The surface we are looking at is mostly helical, with a little loop at its edges, and it mixes charged side chains with hydrophobic ones. It belongs to an HTH luxR-type domain-containing protein from Actinomycetes, and the binder covering it is an antibody Fv. Every structure and binding outcome I describe is computed, not measured.

Here is the target: MDFTGSTPSARTRRGIDSLTASEARVARLAVEGRTNREIGRQLRISHHTVDTHLRHTYQKLSVSSRVELTRLFLSKEGSRALRG

And here is the starting antibody: VH: EVQLQQSGAELVRPGASVKLSCTTSGFINGPYLLHWVKQRPEQGLEWIGRLLYFNGITKYDPKFQGKATITVDTSSNTAYLHLSSLTSEDTAVYYCDGIPFGSTDDYWGPGTSVTVSS VL: DIVMTQSPSSLTVTTGEKVTMTCKSSQSLFSKDIKKEALTWYQQKPGQSPKLLIYWASTRASGVPDRFTGSGSGTDFTLSISGVQAEDLAVYYCQNDNYKTNTFGAGTKLELK

In silico complex, binder last:
Amino acid sequence: MDFTGSTPSARTRRGIDSLTASEARVARLAVEGRTNREIGRQLRISHHTVDTHLRHTYQKLSVSSRVELTRLFLSKEGSRALRG
Amino acid sequence: EVQLQQSGAELVRPGASVKLSCTTSGFINGPYLLHWVKQRPEQGLEWIGRLLYFNGITKYDPKFQGKATITVDTSSNTAYLHLSSLTSEDTAVYYCDGIPFGSTDDYWGPGTSVTVSS
Amino acid sequence: DIVMTQSPSSLTVTTGEKVTMTCKSSQSLFSKDIKKEALTWYQQKPGQSPKLLIYWASTRASGVPDRFTGSGSGTDFTLSISGVQAEDLAVYYCQNDNYKTNTFGAGTKLELK
Repeated sequence: MDFTGSTPSARTRRGIDSLTASEARVARLAVEGRTNREIGRQLRISHHTVDTHLRHTYQKLSVSSRVELTRLFLSKEGSRALRG
Repeated sequence: EVQLQQSGAELVRPGASVKLSCTTSGFINGPYLLHWVKQRPEQGLEWIGRLLYFNGITKYDPKFQGKATITVDTSSNTAYLHLSSLTSEDTAVYYCDGIPFGSTDDYWGPGTSVTVSS
Repeated sequence: DIVMTQSPSSLTVTTGEKVTMTCKSSQSLFSKDIKKEALTWYQQKPGQSPKLLIYWASTRASGVPDRFTGSGSGTDFTLSISGVQAEDLAVYYCQNDNYKTNTFGAGTKLELK
């Protein structure tokens, strides 16, 4: 039977479920090939905010570039991994 | 609620071309990936290619280069499979398979039967 | 180019039996990008479209009964059905899908005695 030991505190979730709504919107437009300025215009935020969202997205998805992000989106197995 | 509807059965002559359609509904923000799959009678599944829905980028199995062309009209939520220079080897059911953005699910259409006969 | 080899090509069983079928790939299906096996199982019942059964080699899709078990890694994969039911009569396909390659196996047909 399980001893009443403490469970470590929950870690921040990874994968696409860890993205904020803003990060997810930015990530989708980036995969579609839009520049940061184009994304900023569409979402009515600065291109600097777009860049911040993308950098957080890369960290959360364990990728280092827009190319790597796009590769995950190009297959069913990669797309499923975006869910975590 | 998510649905893929495919165009009706086709009876065509050798050497002709055909354009099959796959219309999606119920996807939040539309499908993200769409694949086309061929299945000849009494045979297995063959991957034709895929489409990244919103920018039209495609990739094909080498066997279908020059045979198949995948296009999309996002205003009507419809993807198309164009098959050219039809032969009896093209007689099959053709499925579309749609994957929503960030989903673990995929959704298959009911298939379109194409019969190539002289 | 990845070859997917399924065996056996068909199985005939009675309800309640356990069945096992295999899928071998010509190359490792482990994906460093996702740290998962890029191996998927589909079920296709007569006259129907394929239905997602297992992804990442061992993860059941939503709504799939736990009598379906996927296992394996690298190049060798197995689908097992414990306590086969009449509704499980179908052809089972394995598939590799990644950004480079996409290949189905030839299928294993499950029939009831």

Numbering runs sequentially along each chain. Antibody residues carry HC or LC, for heavy or light chain, and unlabelled residues are the target's. Each variant is built on the best design so far, which I call the baseline.

We begin with LC D97I. In CDR-L3, LC Asp97 rests against the target's Lys76 and hydrogen-bonds to its backbone. This mutation is worth a look, because it severely impairs predicted binding. No reliable pose emerges, but isoleucine's side chain cannot make that hydrogen bond, which may be the trouble.

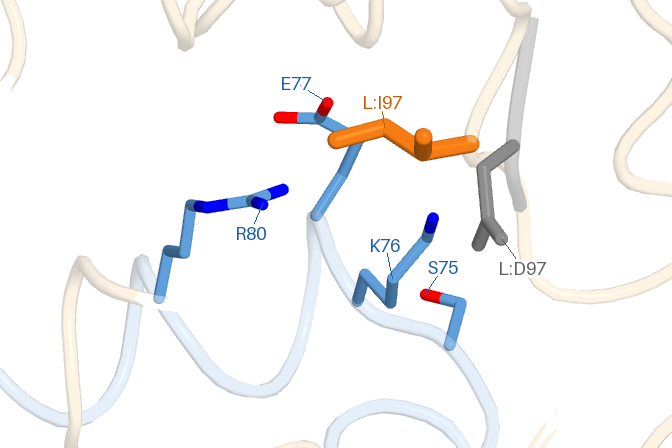
LC D97I is overlaid on the baseline pose near Ser75, Lys76 and Glu77, with the old side chain gray, the new one orange and target residues blue. Dashes in these pictures mark polar contacts in a single prediction; some don't hold up in repeat predictions, and the text doesn't count them.

Next is HC S103N, at a CDR-H3 serine that only grazes Ser79 and Arg80. It would seem that this leaves predicted affinity about where it was. Asparagine is just as loosely engaged, and we keep the serine.

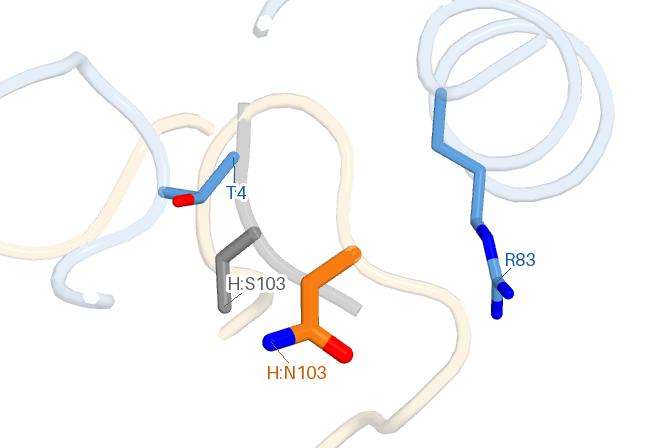
HC S103N is shown with target Thr4 and Arg83.

In the same loop, HC F101L replaces a ring that lies against Arg28 and Phe73. It may render the binder more potent than the baseline, by prediction. Leucine nestles among Arg28, Val31, Glu32, Ser79 and Leu82, and its backbone hydrogen-bonds to Arg28. A smaller, branched side chain apparently fits better between these helices, and we carry it forward.

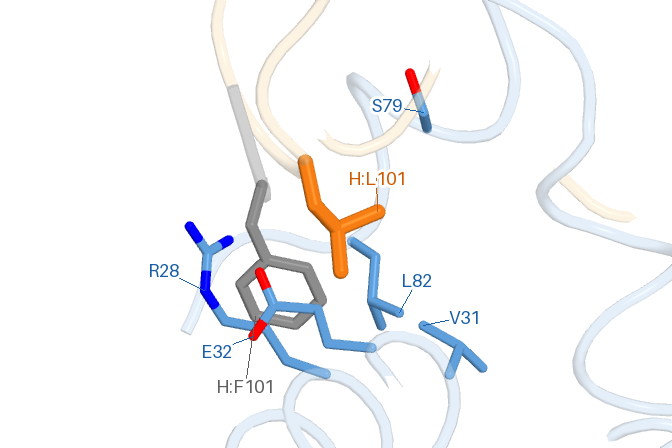
HC F101L is shown among target Arg28, Val31, Glu32, Ser79 and Leu82, with the old binder overlaid on the new pose.

Now take a pair, HC G102Q/LC D97L. The glycine shares a backbone hydrogen bond with Ser79, while the aspartate touches Ser75 and bonds to the Lys76 backbone. The computed verdict is greatly reduced binding. There is no trustworthy pose, and either mutation could be responsible, though a hydrophobic replacement for LC Asp97 is again involved.

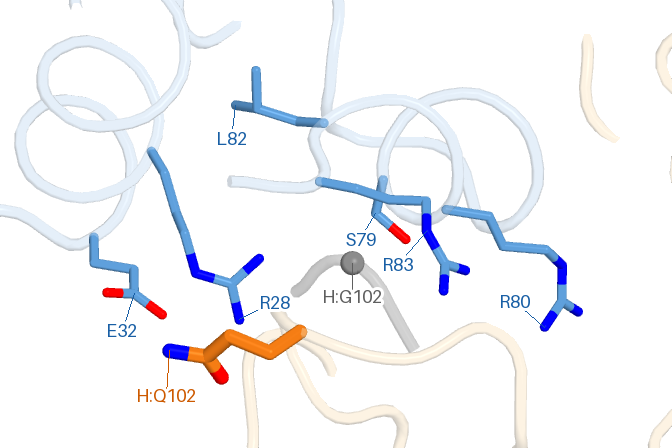
HC G102Q is overlaid on the baseline pose near target Arg28, Ser79 and Arg80.

HC S103A returns to the serine that skims Arg80. My guess, from the prediction, is that it leaves binding essentially unchanged. The backbones of HC Ala103 and HC Asp105 now bond to Arg80, and LC Asp33 meets Leu72. These additions bring no clear benefit, so the baseline stands.

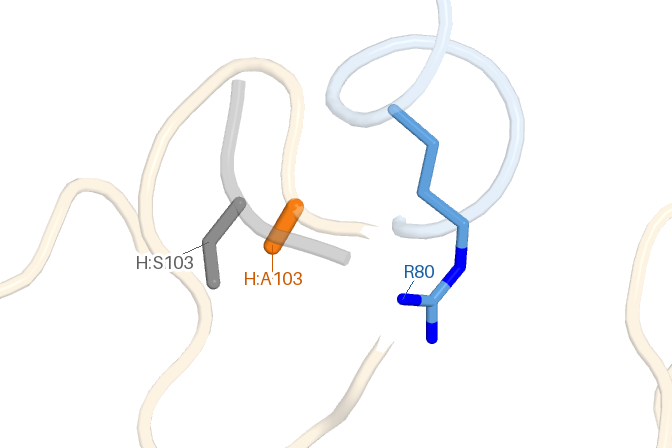
HC S103A is shown beside target Arg80.

HC N29L/P100Q changes residues that only brush Arg34 and Ser79, respectively. This variant's modelled engagement with the target likely fades. Both replacements remain marginal, and HC Tyr32 loses Ser79, although LC Asp33 gains a salt bridge to Arg71. Losing proline might loosen CDR-H3, but I cannot separate the two mutations.

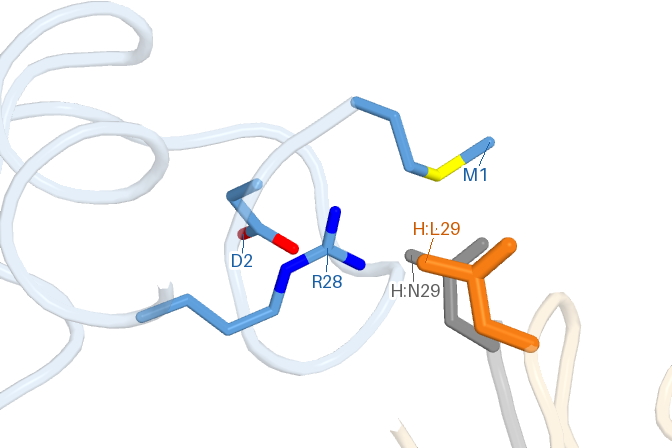
HC N29L is shown with target Met1, Asp2 and Arg28, with the old binder overlaid on the new pose.

LC Y99F removes the hydroxyl from a CDR-L3 ring touching Arg71 and Leu74. It is worth a look, because it hardly moves predicted binding. Phenylalanine keeps Arg71 and lets go of Leu74, suggesting that the hydroxyl matters little. The tyrosine stays.

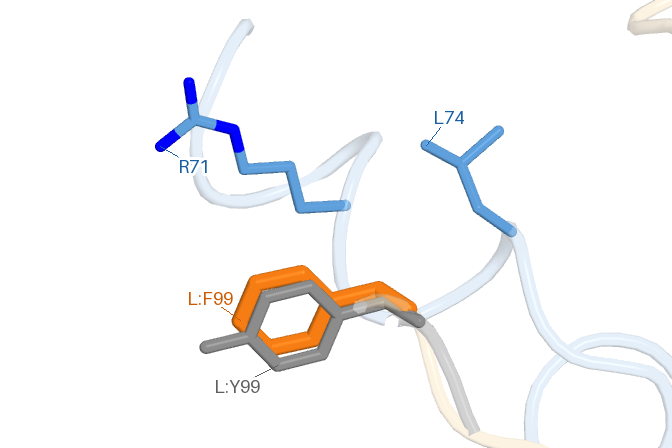
LC Y99F is shown beside target Arg71 and Leu74.

Over in CDR-H2, HC F54W enlarges a ring that leans on Glu32. It would seem that this leaves computed affinity lower. Tryptophan scarcely reaches Glu32, and LC Tyr99 loses Leu74. Perhaps the bigger ring cannot settle into the same space.

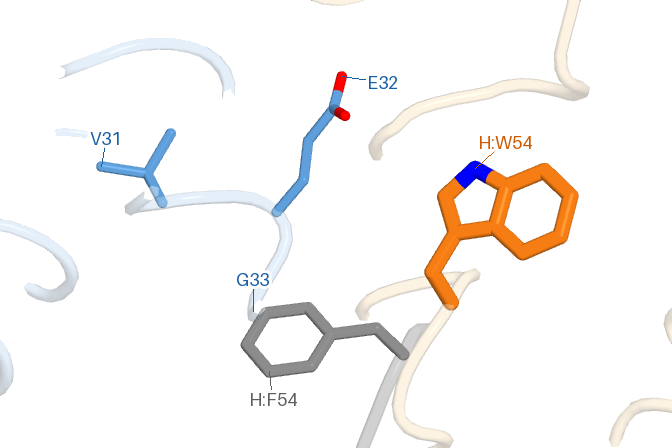
HC F54W is shown with target Val31, Glu32 and Gly33.

LC K35Q takes the charge off a CDR-L1 lysine that forms a salt bridge with Asp17. The prediction is that it may render the binder more potent than the baseline. Glutamine lies against Arg14, and LC Asp33 picks up Leu72, while LC Leu52 loses Arg80. The loop may sit more comfortably with a neutral residue near that arginine. This becomes our baseline.

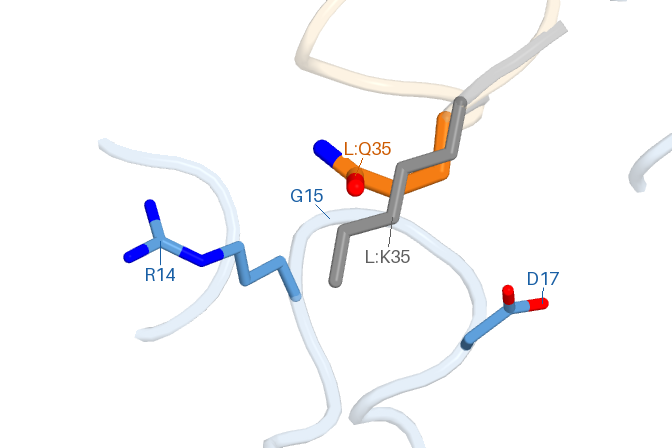
LC K35Q is shown with target Arg14, Gly15 and Asp17.

LC A38L/Y99F enlarges a CDR-L1 alanine touching Glu77 and again alters the ring on Arg71 and Leu74. The verdict is sharply reduced predicted binding. Leucine still touches Glu77, but LC Ile34 no longer does, and phenylalanine keeps only Arg71. Since LC Y99F alone was neutral earlier, I suspect the leucine in these surroundings, or the pairing. The contacts don't explain so large a drop.

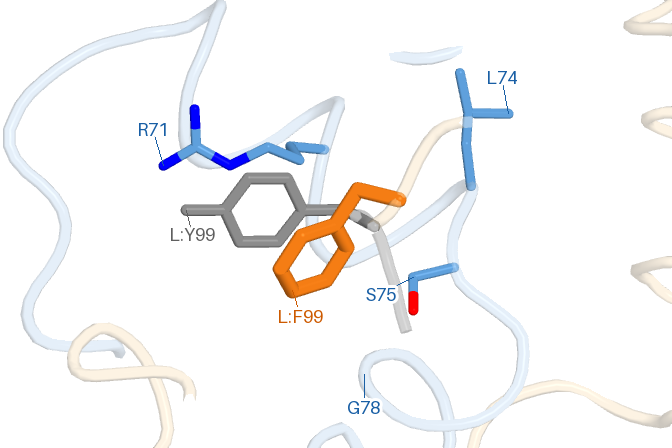
LC Y99F, one mutation of the pair, is shown with target Arg71, Leu74, Ser75 and Gly78.

HC Y32N replaces a CDR-H1 tyrosine that contacts Val31, Glu32 and Ser79 and bonds to the Phe73 backbone. My guess, following the computation, is that it weakens binding. Asparagine preserves the hydrogen bond but loses the packing, and HC Leu101 gives up Val31, Ser79 and its bond to Arg28. The ring probably both fills space and supports that leucine.

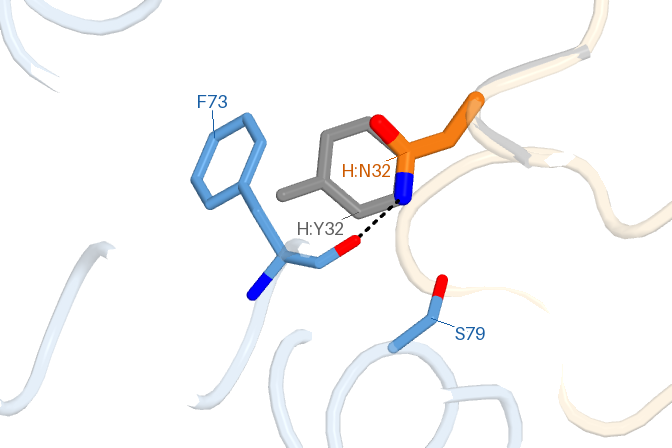
HC Y32N is shown with target Phe73 and Ser79, with the old binder overlaid on the new pose.

HC R50V shortens a CDR-H2 arginine that lies against Leu74. This variant's predicted engagement likely fades. Valine hardly reaches Leu74, and LC Tyr99 loses it too. Arginine's length seems useful here, even against a hydrophobic partner.

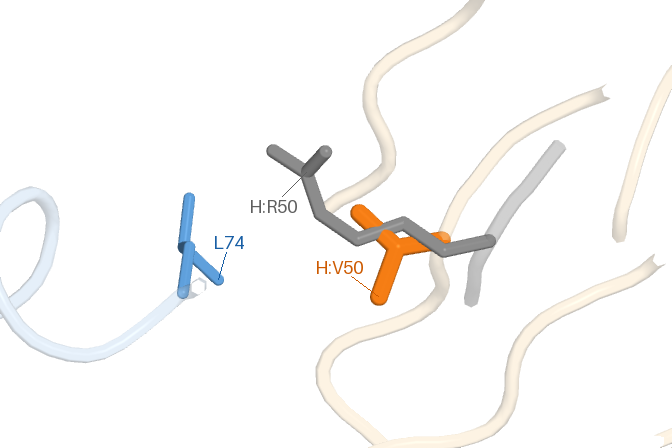
HC R50V is shown beside target Leu74.

Back in CDR-L1, consider LC D33A/K36R. The aspartate touches Leu72 and pairs backbone to backbone with Ile16, while the lysine has no lasting contact. The pair is worth a look, because it improves predicted binding. Alanine keeps both contacts, arginine forms a salt bridge with Asp17, and LC Ile34 shifts from Glu77 and Ala81 to Phe73. Recovering a bridge to Asp17 plausibly helps, though neither mutation is tested alone. Both go forward.

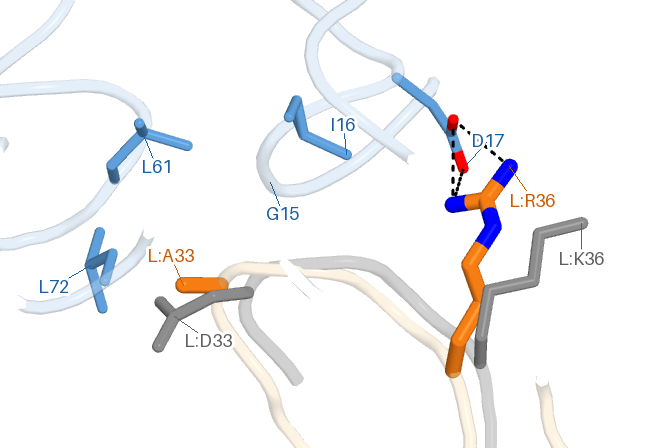
LC D33A/K36R is shown with target Ile16, Asp17, Leu61 and Leu72.

HC I99M/LC A38L changes a CDR-H3 isoleucine on Lys76 and the alanine on Glu77. It would seem that together they leave modelled affinity higher. Methionine reaches both Lys76 and Arg80, leucine stays on Glu77, and LC Trp56 gains a backbone hydrogen bond to Glu77. The flexible methionine or the altered CDR-L1 may accommodate a leucine that fared badly in other company. We adopt both.

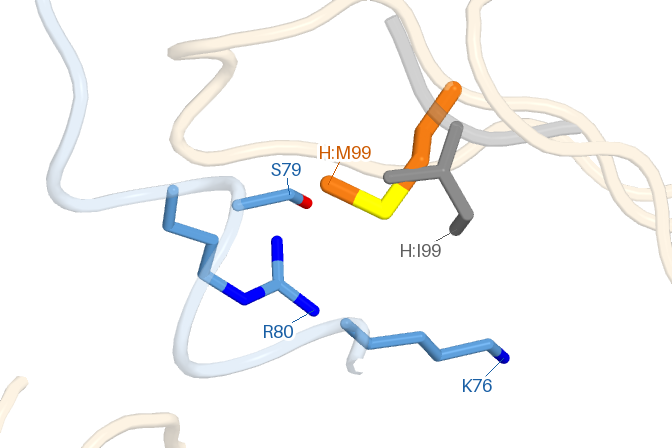
HC I99M is shown with target Lys76, Ser79 and Arg80.

On this baseline comes LC Y99F again, with the tyrosine still against Arg71 and Leu74. It may leave the binder about equally potent, as computed. Once more the ring holds Arg71 and releases Leu74, so the hydroxyl again looks dispensable. The baseline is unchanged.

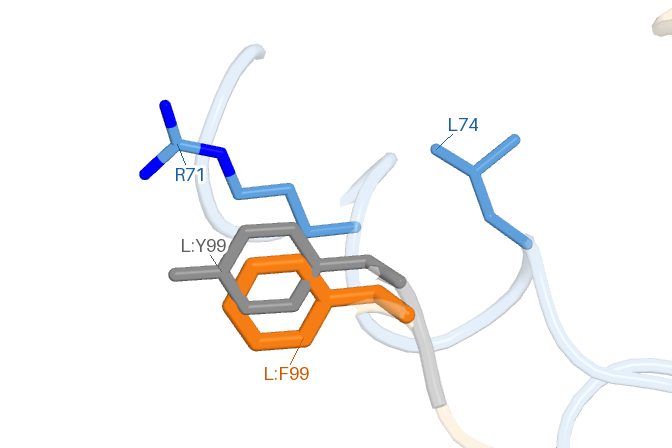
LC Y99F is shown with target Arg71 and Leu74.

HC D105S/LC D97S removes two negative charges. The first aspartate merely grazes Arg80, and the second touches Ser75 and Lys76 and bonds to the Lys76 backbone. The predicted verdict is essentially unchanged binding. HC Ser105 stays peripheral, LC Ser97 keeps the hydrogen bond, and LC Gln95 gains one to Lys76. Set beside isoleucine and leucine, this suggests that LC position 97 needs a small polar group more than a charge. We retain the aspartates.

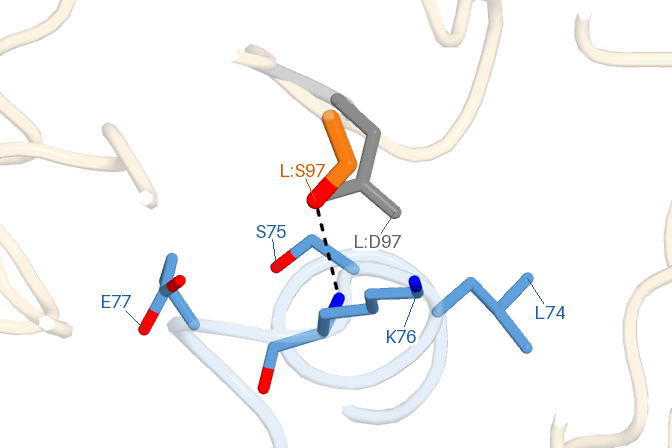
LC D97S is shown with target Leu74, Ser75, Lys76 and Glu77.

HC D106Q neutralizes a CDR-H3 aspartate that forms salt bridges with Lys76 and Arg80. My guess, given the prediction, is that binding stays much the same. Glutamine rests on Lys76 and hydrogen-bonds to Arg80, and the HC Thr104 backbone also bonds to Arg80. These contacts may offset the lost bridges, but the mutation is not kept.

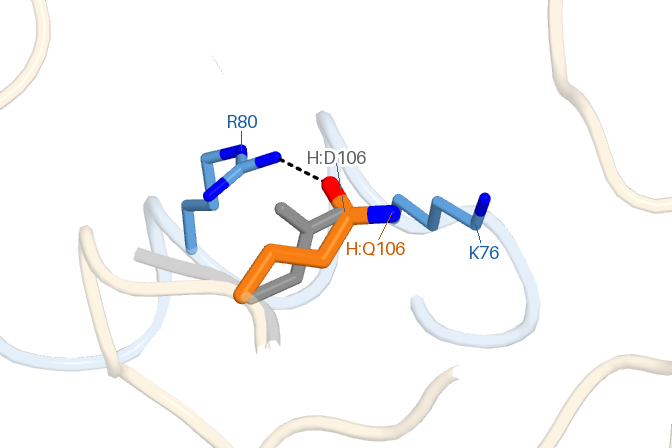
HC D106Q is shown with target Lys76 and Arg80.

The best design overall therefore carries HC I99M/F101L and LC D33A/K35Q/K36R/A38L. Its interface is modelled with confidence, and it is predicted to bind far better than the starting antibody.

Here is its sequence: VH: EVQLQQSGAELVRPGASVKLSCTTSGFINGPYLLHWVKQRPEQGLEWIGRLLYFNGITKYDPKFQGKATITVDTSSNTAYLHLSSLTSEDTAVYYCDGMPLGSTDDYWGPGTSVTVSS VL: DIVMTQSPSSLTVTTGEKVTMTCKSSQSLFSKAIQRELLTWYQQKPGQSPKLLIYWASTRASGVPDRFTGSGSGTDFTLSISGVQAEDLAVYYCQNDNYKTNTFGAGTKLELK

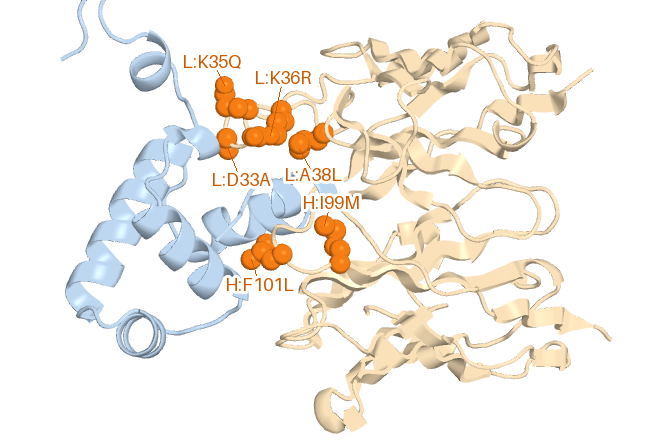
The final complex shows the target in pale blue and the binder in pale orange, with side chains changed from the start as orange spheres.

So what does this target want? The modelled interface centres on Lys76, Glu77 and Arg80. Lys76 meets HC Asp97, HC Asp106 and LC Tyr42, Glu77 meets LC Thr40 and LC Trp56, and Arg80 lies against LC Tyr55 and LC Trp56. Here the predictions favor a small hydrogen-bonding side chain at LC 97 and accept either aspartate or glutamine at HC 106. They also favor methionine at HC 99 together with leucine at LC 38, though that leucine appears to depend on its surroundings.

Around this core, they favor leucine at HC 101, tyrosine's ring at HC 32, and the reach of arginine at HC 50. In CDR-L1, they prefer neutral glutamine at LC 35, beside Arg14, and the pairing of alanine at LC 33 with arginine at LC 36, facing Asp17. HC 103 and the hydroxyl at LC 99 seem to offer little leverage.

What the predictions discourage is a branched hydrophobic residue at LC 97, a larger ring at HC 54, and shorter side chains at HC 32 or HC 50. I would also be cautious with HC Pro100 and HC Gly102, although each was changed only as part of a pair.